# A nanobody interface with a CopG domain protein

## The starting interface

The starting design is a 116-residue nanobody set against a helix, a strand and adjoining loops of a ribbon-helix-helix CopG domain-containing protein from Bacillales. Nothing here has been assayed: the structures and all effects on binding are computational predictions.

Target sequence: MELAVISMKNHVENQEISRQIRDYHKKKGQPLAIRFSEELTHILLEAPCLYIPDPSMLNKDISISGTVRVYADHAEIYPQKTGSTIHLFLDSELIDELEQIRARVKNKTQDEVISELLMRGLRSYHSERKDSR

Starting nanobody: QVQLQESGGGLVQPGGSLRLSCAASGDISSIDFVGWYRQSPGKQRELVATIIDDDLKGHVYSVKGRFTISRENAKNAWYLQMNSLKPEDTGVYYCHASPSGRKSSWGQGTQVTVSS

Structure prediction before any mutation:
Amino acid sequence: MELAVISMKNHVENQEISRQIRDYHKKKGQPLAIRFSEELTHILLEAPCLYIPDPSMLNKDISISGTVRVYADHAEIYPQKTGSTIHLFLDSELIDELEQIRARVKNKTQDEVISELLMRGLRSYHSERKDSR
Amino acid sequence: QVQLQESGGGLVQPGGSLRLSCAASGDISSIDFVGWYRQSPGKQRELVATIIDDDLKGHVYSVKGRFTISRENAKNAWYLQMNSLKPEDTGVYYCHASPSGRKSSWGQGTQVTVSS
Repeated sequence: MELAVISMKNHVENQEISRQIRDYHKKKGQPLAIRFSEELTHILLEAPCLYIPDPSMLNKDISISGTVRVYADHAEIYPQKTGSTIHLFLDSELIDELEQIRARVKNKTQDEVISELLMRGLRSYHSERKDSR
Repeated sequence: QVQLQESGGGLVQPGGSLRLSCAASGDISSIDFVGWYRQSPGKQRELVATIIDDDLKGHVYSVKGRFTISRENAKNAWYLQMNSLKPEDTGVYYCHASPSGRKSSWGQGTQVTVSS
């Protein structure tokens, strides 16, 4: 599993940022690993998703490895995606159903809704094709 | 406000050992980041060891294996055990604490001199 990574210079302001991110992860019950670089020059924060309690914390002295999503009151950093794009023609009835689903869900992009539906379909498909184990 | 007082410095021969202590007083709540810095003559103060909470420790390469930072929460104290001391370790050693949501604090420093 890939990790999102923040690297920041190890000085007092960034120590405070590290502490706030750590406390936010604890509050959310989400994993976080904190490490120091070899000469203690940098603090490294690593997680499958980094939760940032204040988007302004992502200042110029912080290096980010991952995809950043900024919300009004927090930010999230995901690992850099791997994969491919596919193009599908969907008839108007299916598009209408997808848009109805999007209208009911909160804070999700079209790609997120489609991905969730695909994952649910895959789970259903695998359950219907049970192998002996 | 956190006040820090270092102790334990002194003159020691190469290969010897010292244990530095940093005692915190005043507003000691939520002290999460603590470090030991040293300042050699004519140089900037540099971090040599750090601890977050009770257990996440880091040491610079030049002291790794020789120095160990530790914390004793019951006494609001931190320690730097310095073994196999070298002349290069000579300097003033400072304790630094970074409490949550408040300004960081420095101690006054304690002199460590390693010479024959």

Numbering runs sequentially along each chain and follows no antibody scheme. Along the target helix, the binder's D32 forms salt bridges with R19 and R22, and its F33 lies against Q15 and R19. From CDR3, S98 hydrogen-bonds to target R19, S100 rests on the same arginine, G101 makes a backbone hydrogen bond to E16, and S104 meets V12.

In CDR2, T50, I52 and L56 gather around F36 of the target strand, while D53 pairs with target R22. Framework residues L47, V60 and Y61 cover the target loop at E39 and L40. Every edit is in the binder, and each candidate is built from and compared with the current lead, the best design so far.

## CDR2 and CDR3 along the strand and helix

Candidate 1 carries G58F/G101R/S104W, and the modeled complex is strongly destabilized. In the lead, binder G58 grazes target F36 and L40, while G101 and S104 meet the helix. The candidate cannot be placed reliably, so crowding by the larger side chains is only a possible explanation.

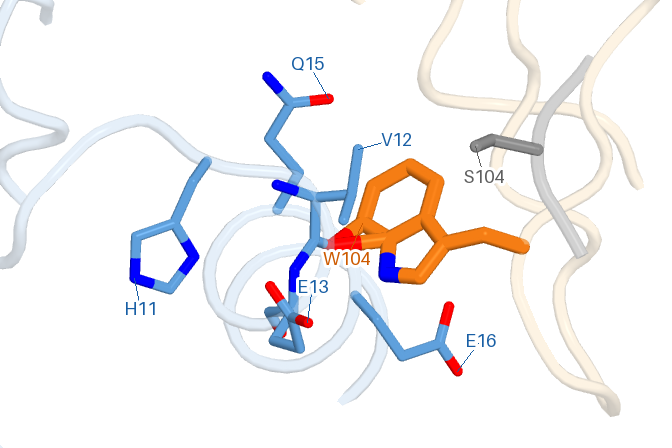
S104W is shown near target V12, Q15 and E16, with the old side chain gray, the new one orange and target residues blue. Dashes in these pictures mark polar contacts in a single prediction; only those that persist from model to model count as bonds in the text.

With D53E/L56N/S100D, candidate 2, predicted binding deteriorates. The edits lengthen the acid paired with target R22, put a polar amide where leucine covered I34 and F36, and add a charge near R19. Lost nonpolar contact may contribute, but the new arrangement is uncertain.

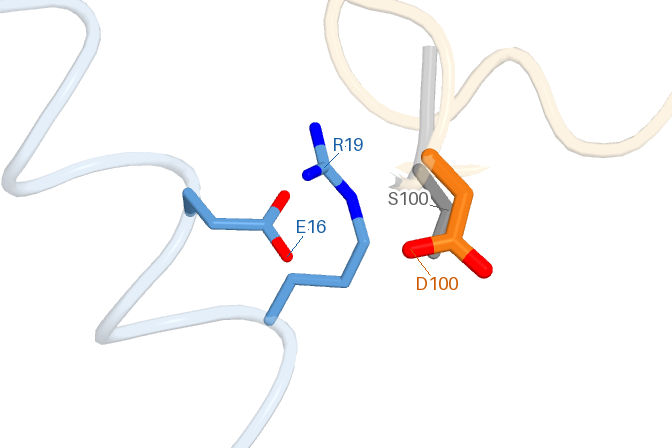
S100D is shown with target E16 and R19, the variant overlaid on the earlier design's pose.

As a result of G58F/H59I/S100H in candidate 3, much predicted affinity is lost. Binder G58 and H59 originally only skim the target around L40, and S100 lies against R19. G58F recurs from candidate 1, but without a dependable structure or a separate test it cannot be blamed.

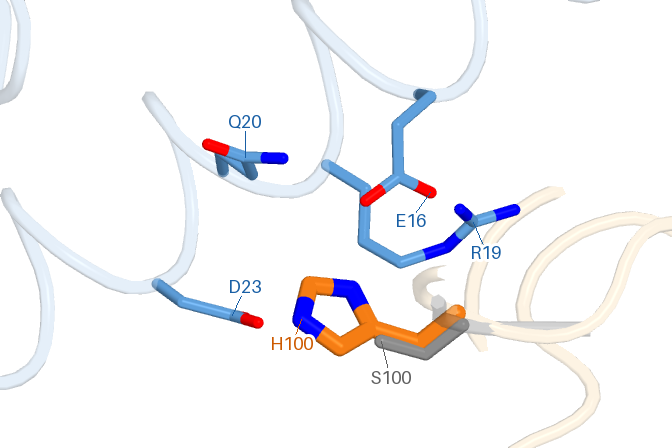
S100H is overlaid on the earlier design's pose beside target E16, R19, Q20 and D23.

When T50V/K57M/S100Y is modeled as candidate 4, the complex is greatly destabilized. Binder T50 loses its hydroxyl beside target F36 and L40, the peripheral K57 loses its charge, and a large ring replaces the serine on target R19. The resulting contacts are too uncertain to identify a cause.

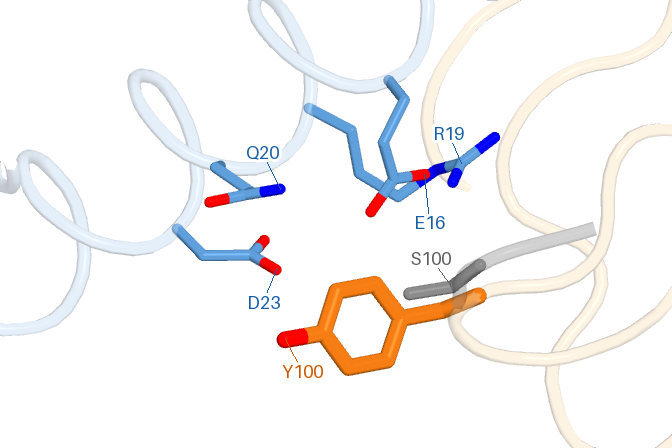
S100Y is shown with target E16, R19, Q20 and D23.

After L56P/S104Y, candidate 5 is predicted to bind less well. Proline replaces the leucine on target I34 and F36, and tyrosine replaces the serine on V12. No trustworthy placement emerges, though a constrained CDR2 backbone or excess bulk in CDR3 could be responsible.

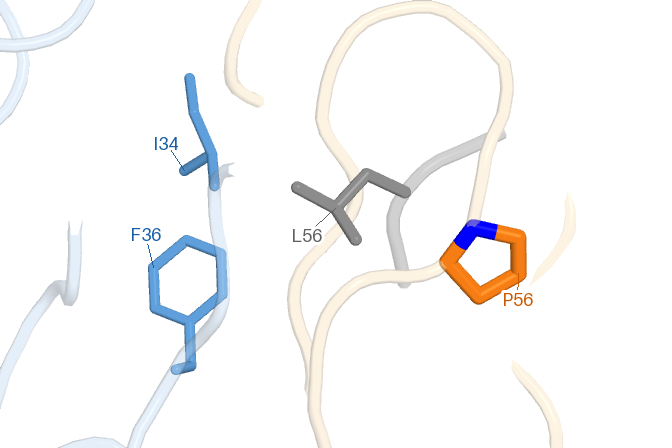
L56P is shown beside target I34 and F36.

Candidate 6, I52D/S98A, loses a large amount of predicted affinity. It puts a carboxylate where isoleucine touched target F36 and removes the hydroxyl that bonded to R19. Either could be costly, and the binding geometry is unresolved. The starting design remains the current lead.

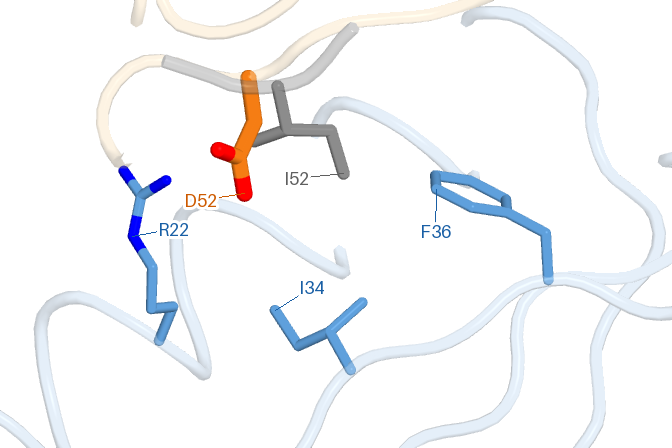
I52D is shown with target R22, I34 and F36.

## CDR1 and CDR2 between helix and strand

With I52F alone, candidate 7, the modeled complex is stabilized. Isoleucine contacted only target F36, whereas phenylalanine reaches R19, R22, I34 and F36. Binder F33 also gains contact with target S18 and F36. The larger ring appears to span the space between helix and strand, where it can meet both hydrophobic residues and arginine side chains. This candidate becomes the current lead.

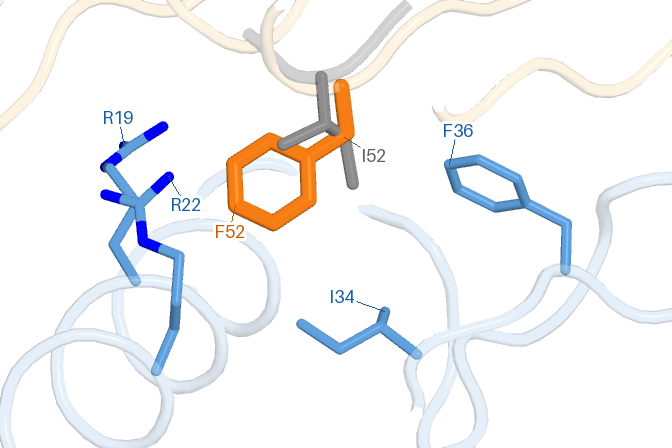
I52F is shown among target R19, R22, I34 and F36.

Candidate 8 adds D32F/L56I, and predicted binding improves greatly. Binder position 32 gives up its salt bridges with target R19 and R22 and lays a ring against Q15 and R19. I56 keeps leucine's contacts with target I34 and F36 but drops one with R35. Covering the helix may be worth more than solvent-exposed charge pairs, although the effects of the two edits are not separated. Both are carried forward.

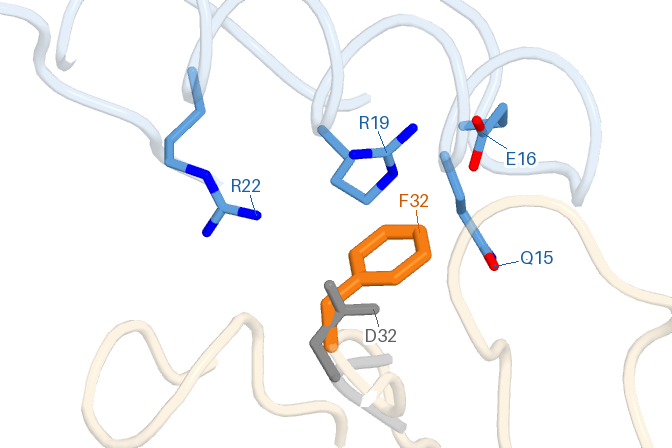
D32F is shown with target Q15, E16, R19 and R22.

As a result of F33L/K57T/S104E, candidate 9 loses predicted affinity. Binder L33 retains target Q15 and F36 but no longer reaches I43, position 57 stays marginal, and E104 still touches V12. Nearby, binder F32 shifts from Q15 to R22, and F52 trades S18 and R22 for F36. That rearrangement may matter, as may an added acid near target E13 and E16.

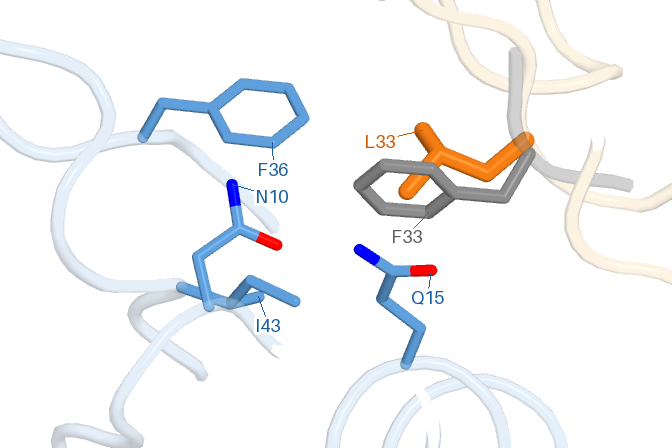
F33L is shown with target N10, Q15, F36 and I43.

When F52G is modeled as candidate 10, the complex is severely destabilized. In the current lead the ring lies against target S18, R22 and I34, whereas glycine makes no lasting contact. Binder F32 also moves off Q15 onto S18 and R22. This single edit supports the inference that position 52 needs to fill the space between helix and strand.

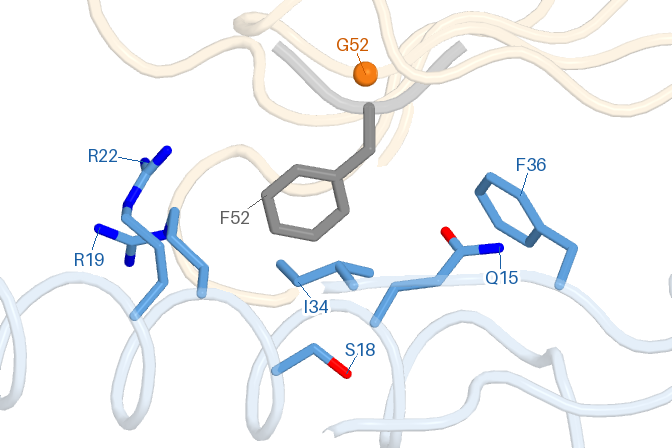
F52G is shown with target S18, R22, I34 and F36.

## CDR3 and the surrounding contacts

After S100T in candidate 11, predicted binding remains comparable. Threonine rests on target R19 as serine did, and binder I56 loses touch with F36. The extra methyl group seems to be accommodated without benefit, and the edit is not kept.

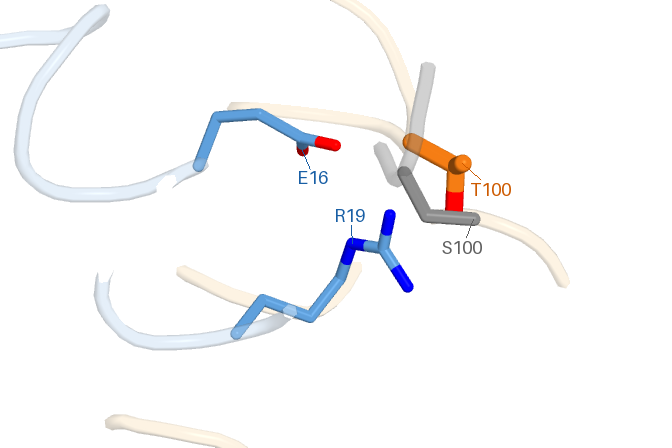
S100T is shown beside target E16 and R19.

Candidate 12, F32L/T50N/K57Y, brings a large loss of predicted affinity. Binder L32 keeps target R19 but loses Q15. N50 stays on F36 and exchanges contact with L40 for a hydrogen bond to N10, while Y57 only brushes F36, as lysine did. The new hydrogen bond, and another from binder S100 to R19, apparently fail to offset the reduced packing.

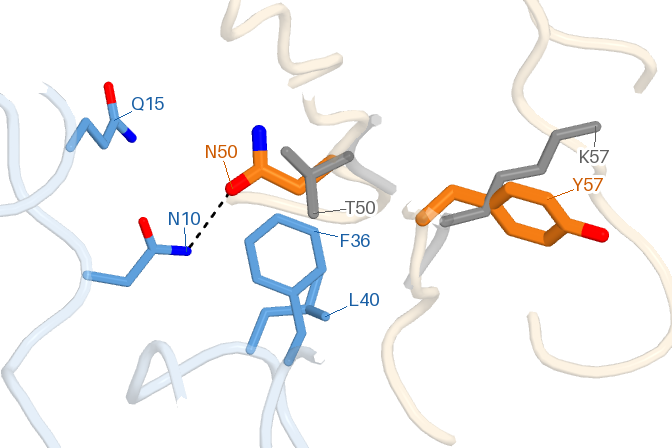
T50N/K57Y is shown with target N10, Q15, F36 and L40.

With F33L/P99L/R102A, candidate 13, the modeled complex is stabilized. Binder A102 settles against target E16, where arginine had no persistent contact, and binder D54 gains a salt bridge with R22. L33 keeps Q15 but gives up F36 and I43, and position 99 still hardly reaches E16. F33L also appeared in candidate 9, so the CDR3 edits may account for the gain, but none is isolated. All three enter the current lead.

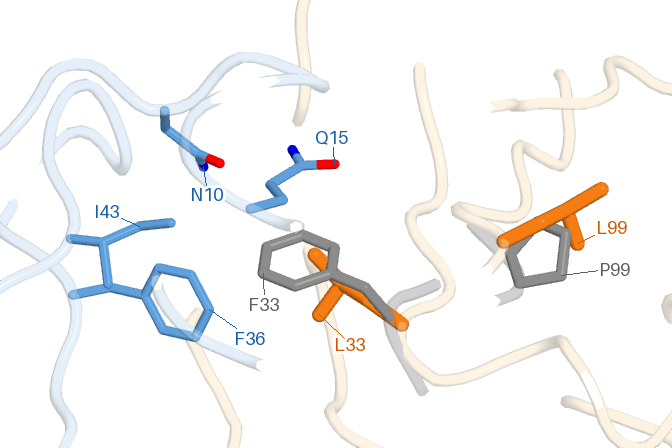
F33L/P99L is shown with target N10, Q15, F36 and I43.

Following A102V in candidate 14, computed binding stays about the same. Valine extends alanine's contact with target E16 to V12 and E13. The wider contact brings no evident advantage, and the lead keeps alanine.

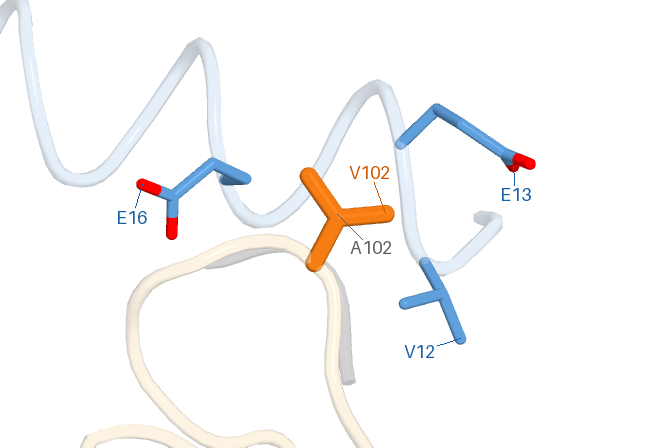
A102V is shown beside target V12, E13 and E16.

## The central contacts and their rim

Candidate 15 restores two starting residues through F32D/F52I, and predicted affinity is lost. Binder D32 regains a salt bridge with target R22 but leaves Q15, while I52 touches R22 and F36 and misses I34. Binder D53 and D54 lose their bridges to R22, and S98 loses a hydrogen bond to Q15. The restored acid may simply compete for an arginine that already has partners.

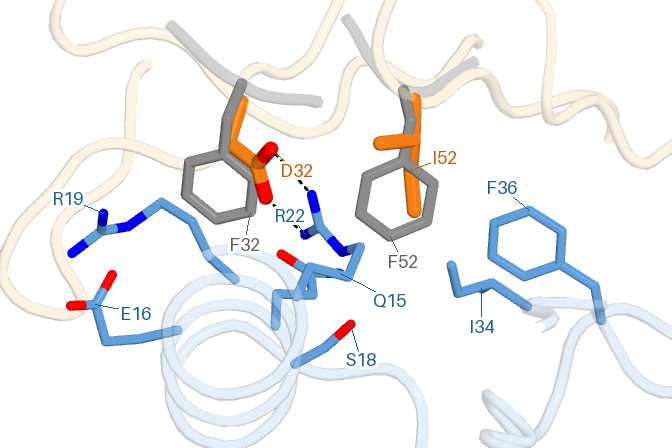
F32D/F52I is shown with target Q15, R19, R22, I34 and F36.

When L99Y is modeled as candidate 16, the complex is essentially unaffected. Both side chains only graze target E16, consistent with a position at the edge of the interface. Leucine is retained.

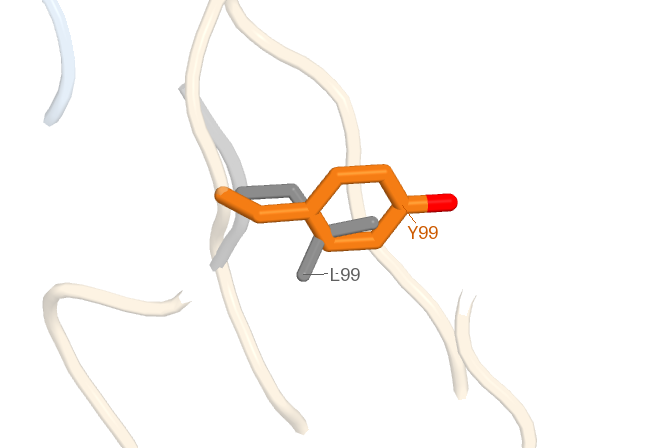
L99Y is shown with no target residue close enough to be drawn.

After I56A/S100I in candidate 17, predicted binding remains comparable. Binder A56 still meets target I34 and I100 still meets R19, although the backbone hydrogen bond from binder Y61 to E39 disappears. Both positions seem tolerant of these size changes, unless their effects cancel. The lead is unchanged.

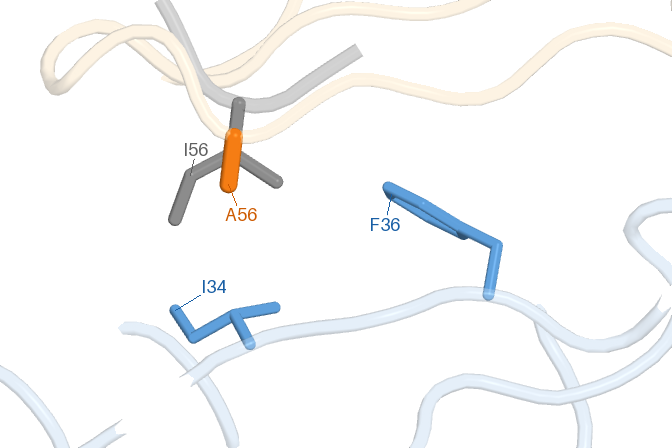
I56A is shown beside target I34 and F36.

## The complete interface

The best design overall is candidate 13, which carries D32F/F33L/I52F/L56I/P99L/R102A. It is predicted to bind far better than the starting design, and its interface is modeled with confidence.

Final nanobody: QVQLQESGGGLVQPGGSLRLSCAASGDISSIFLVGWYRQSPGKQRELVATIFDDDIKGHVYSVKGRFTISRENAKNAWYLQMNSLKPEDTGVYYCHASLSGAKSSWGQGTQVTVSS

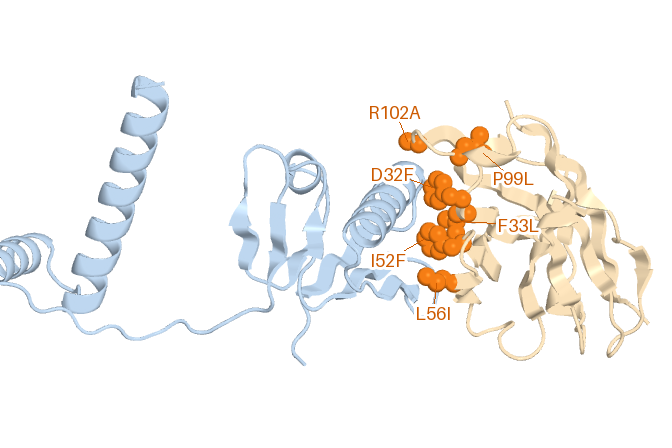
The final complex is shown with the target pale blue, the binder pale orange and side chains that differ from the start as orange spheres.

The predictions favor aromatic packing across this target's helix and strand. The clearest case is phenylalanine at binder position 52, against target I34 and F36, where both isoleucine and glycine fare worse. Phenylalanine at 32, over Q15 and R19, is also favored, though only tested alongside other edits. Around these rings, the best design pairs binder D53 and D54 with target R22, sets L33 and S98 against Q15, and places G101 and A102 at E16. It keeps T50 on F36 and the framework on E39 and L40.

There is latitude for isoleucine or alanine at binder position 56, leucine or tyrosine at 99, serine, threonine or isoleucine at 100, and alanine or valine at 102. The predictions argue chiefly against shrinking the rings at 52 and 32. More tentatively, since the evidence comes from combined edits, they disfavor aspartate at 52, asparagine or proline at 56, replacing T50, and aromatic side chains at 58, 100 or 104.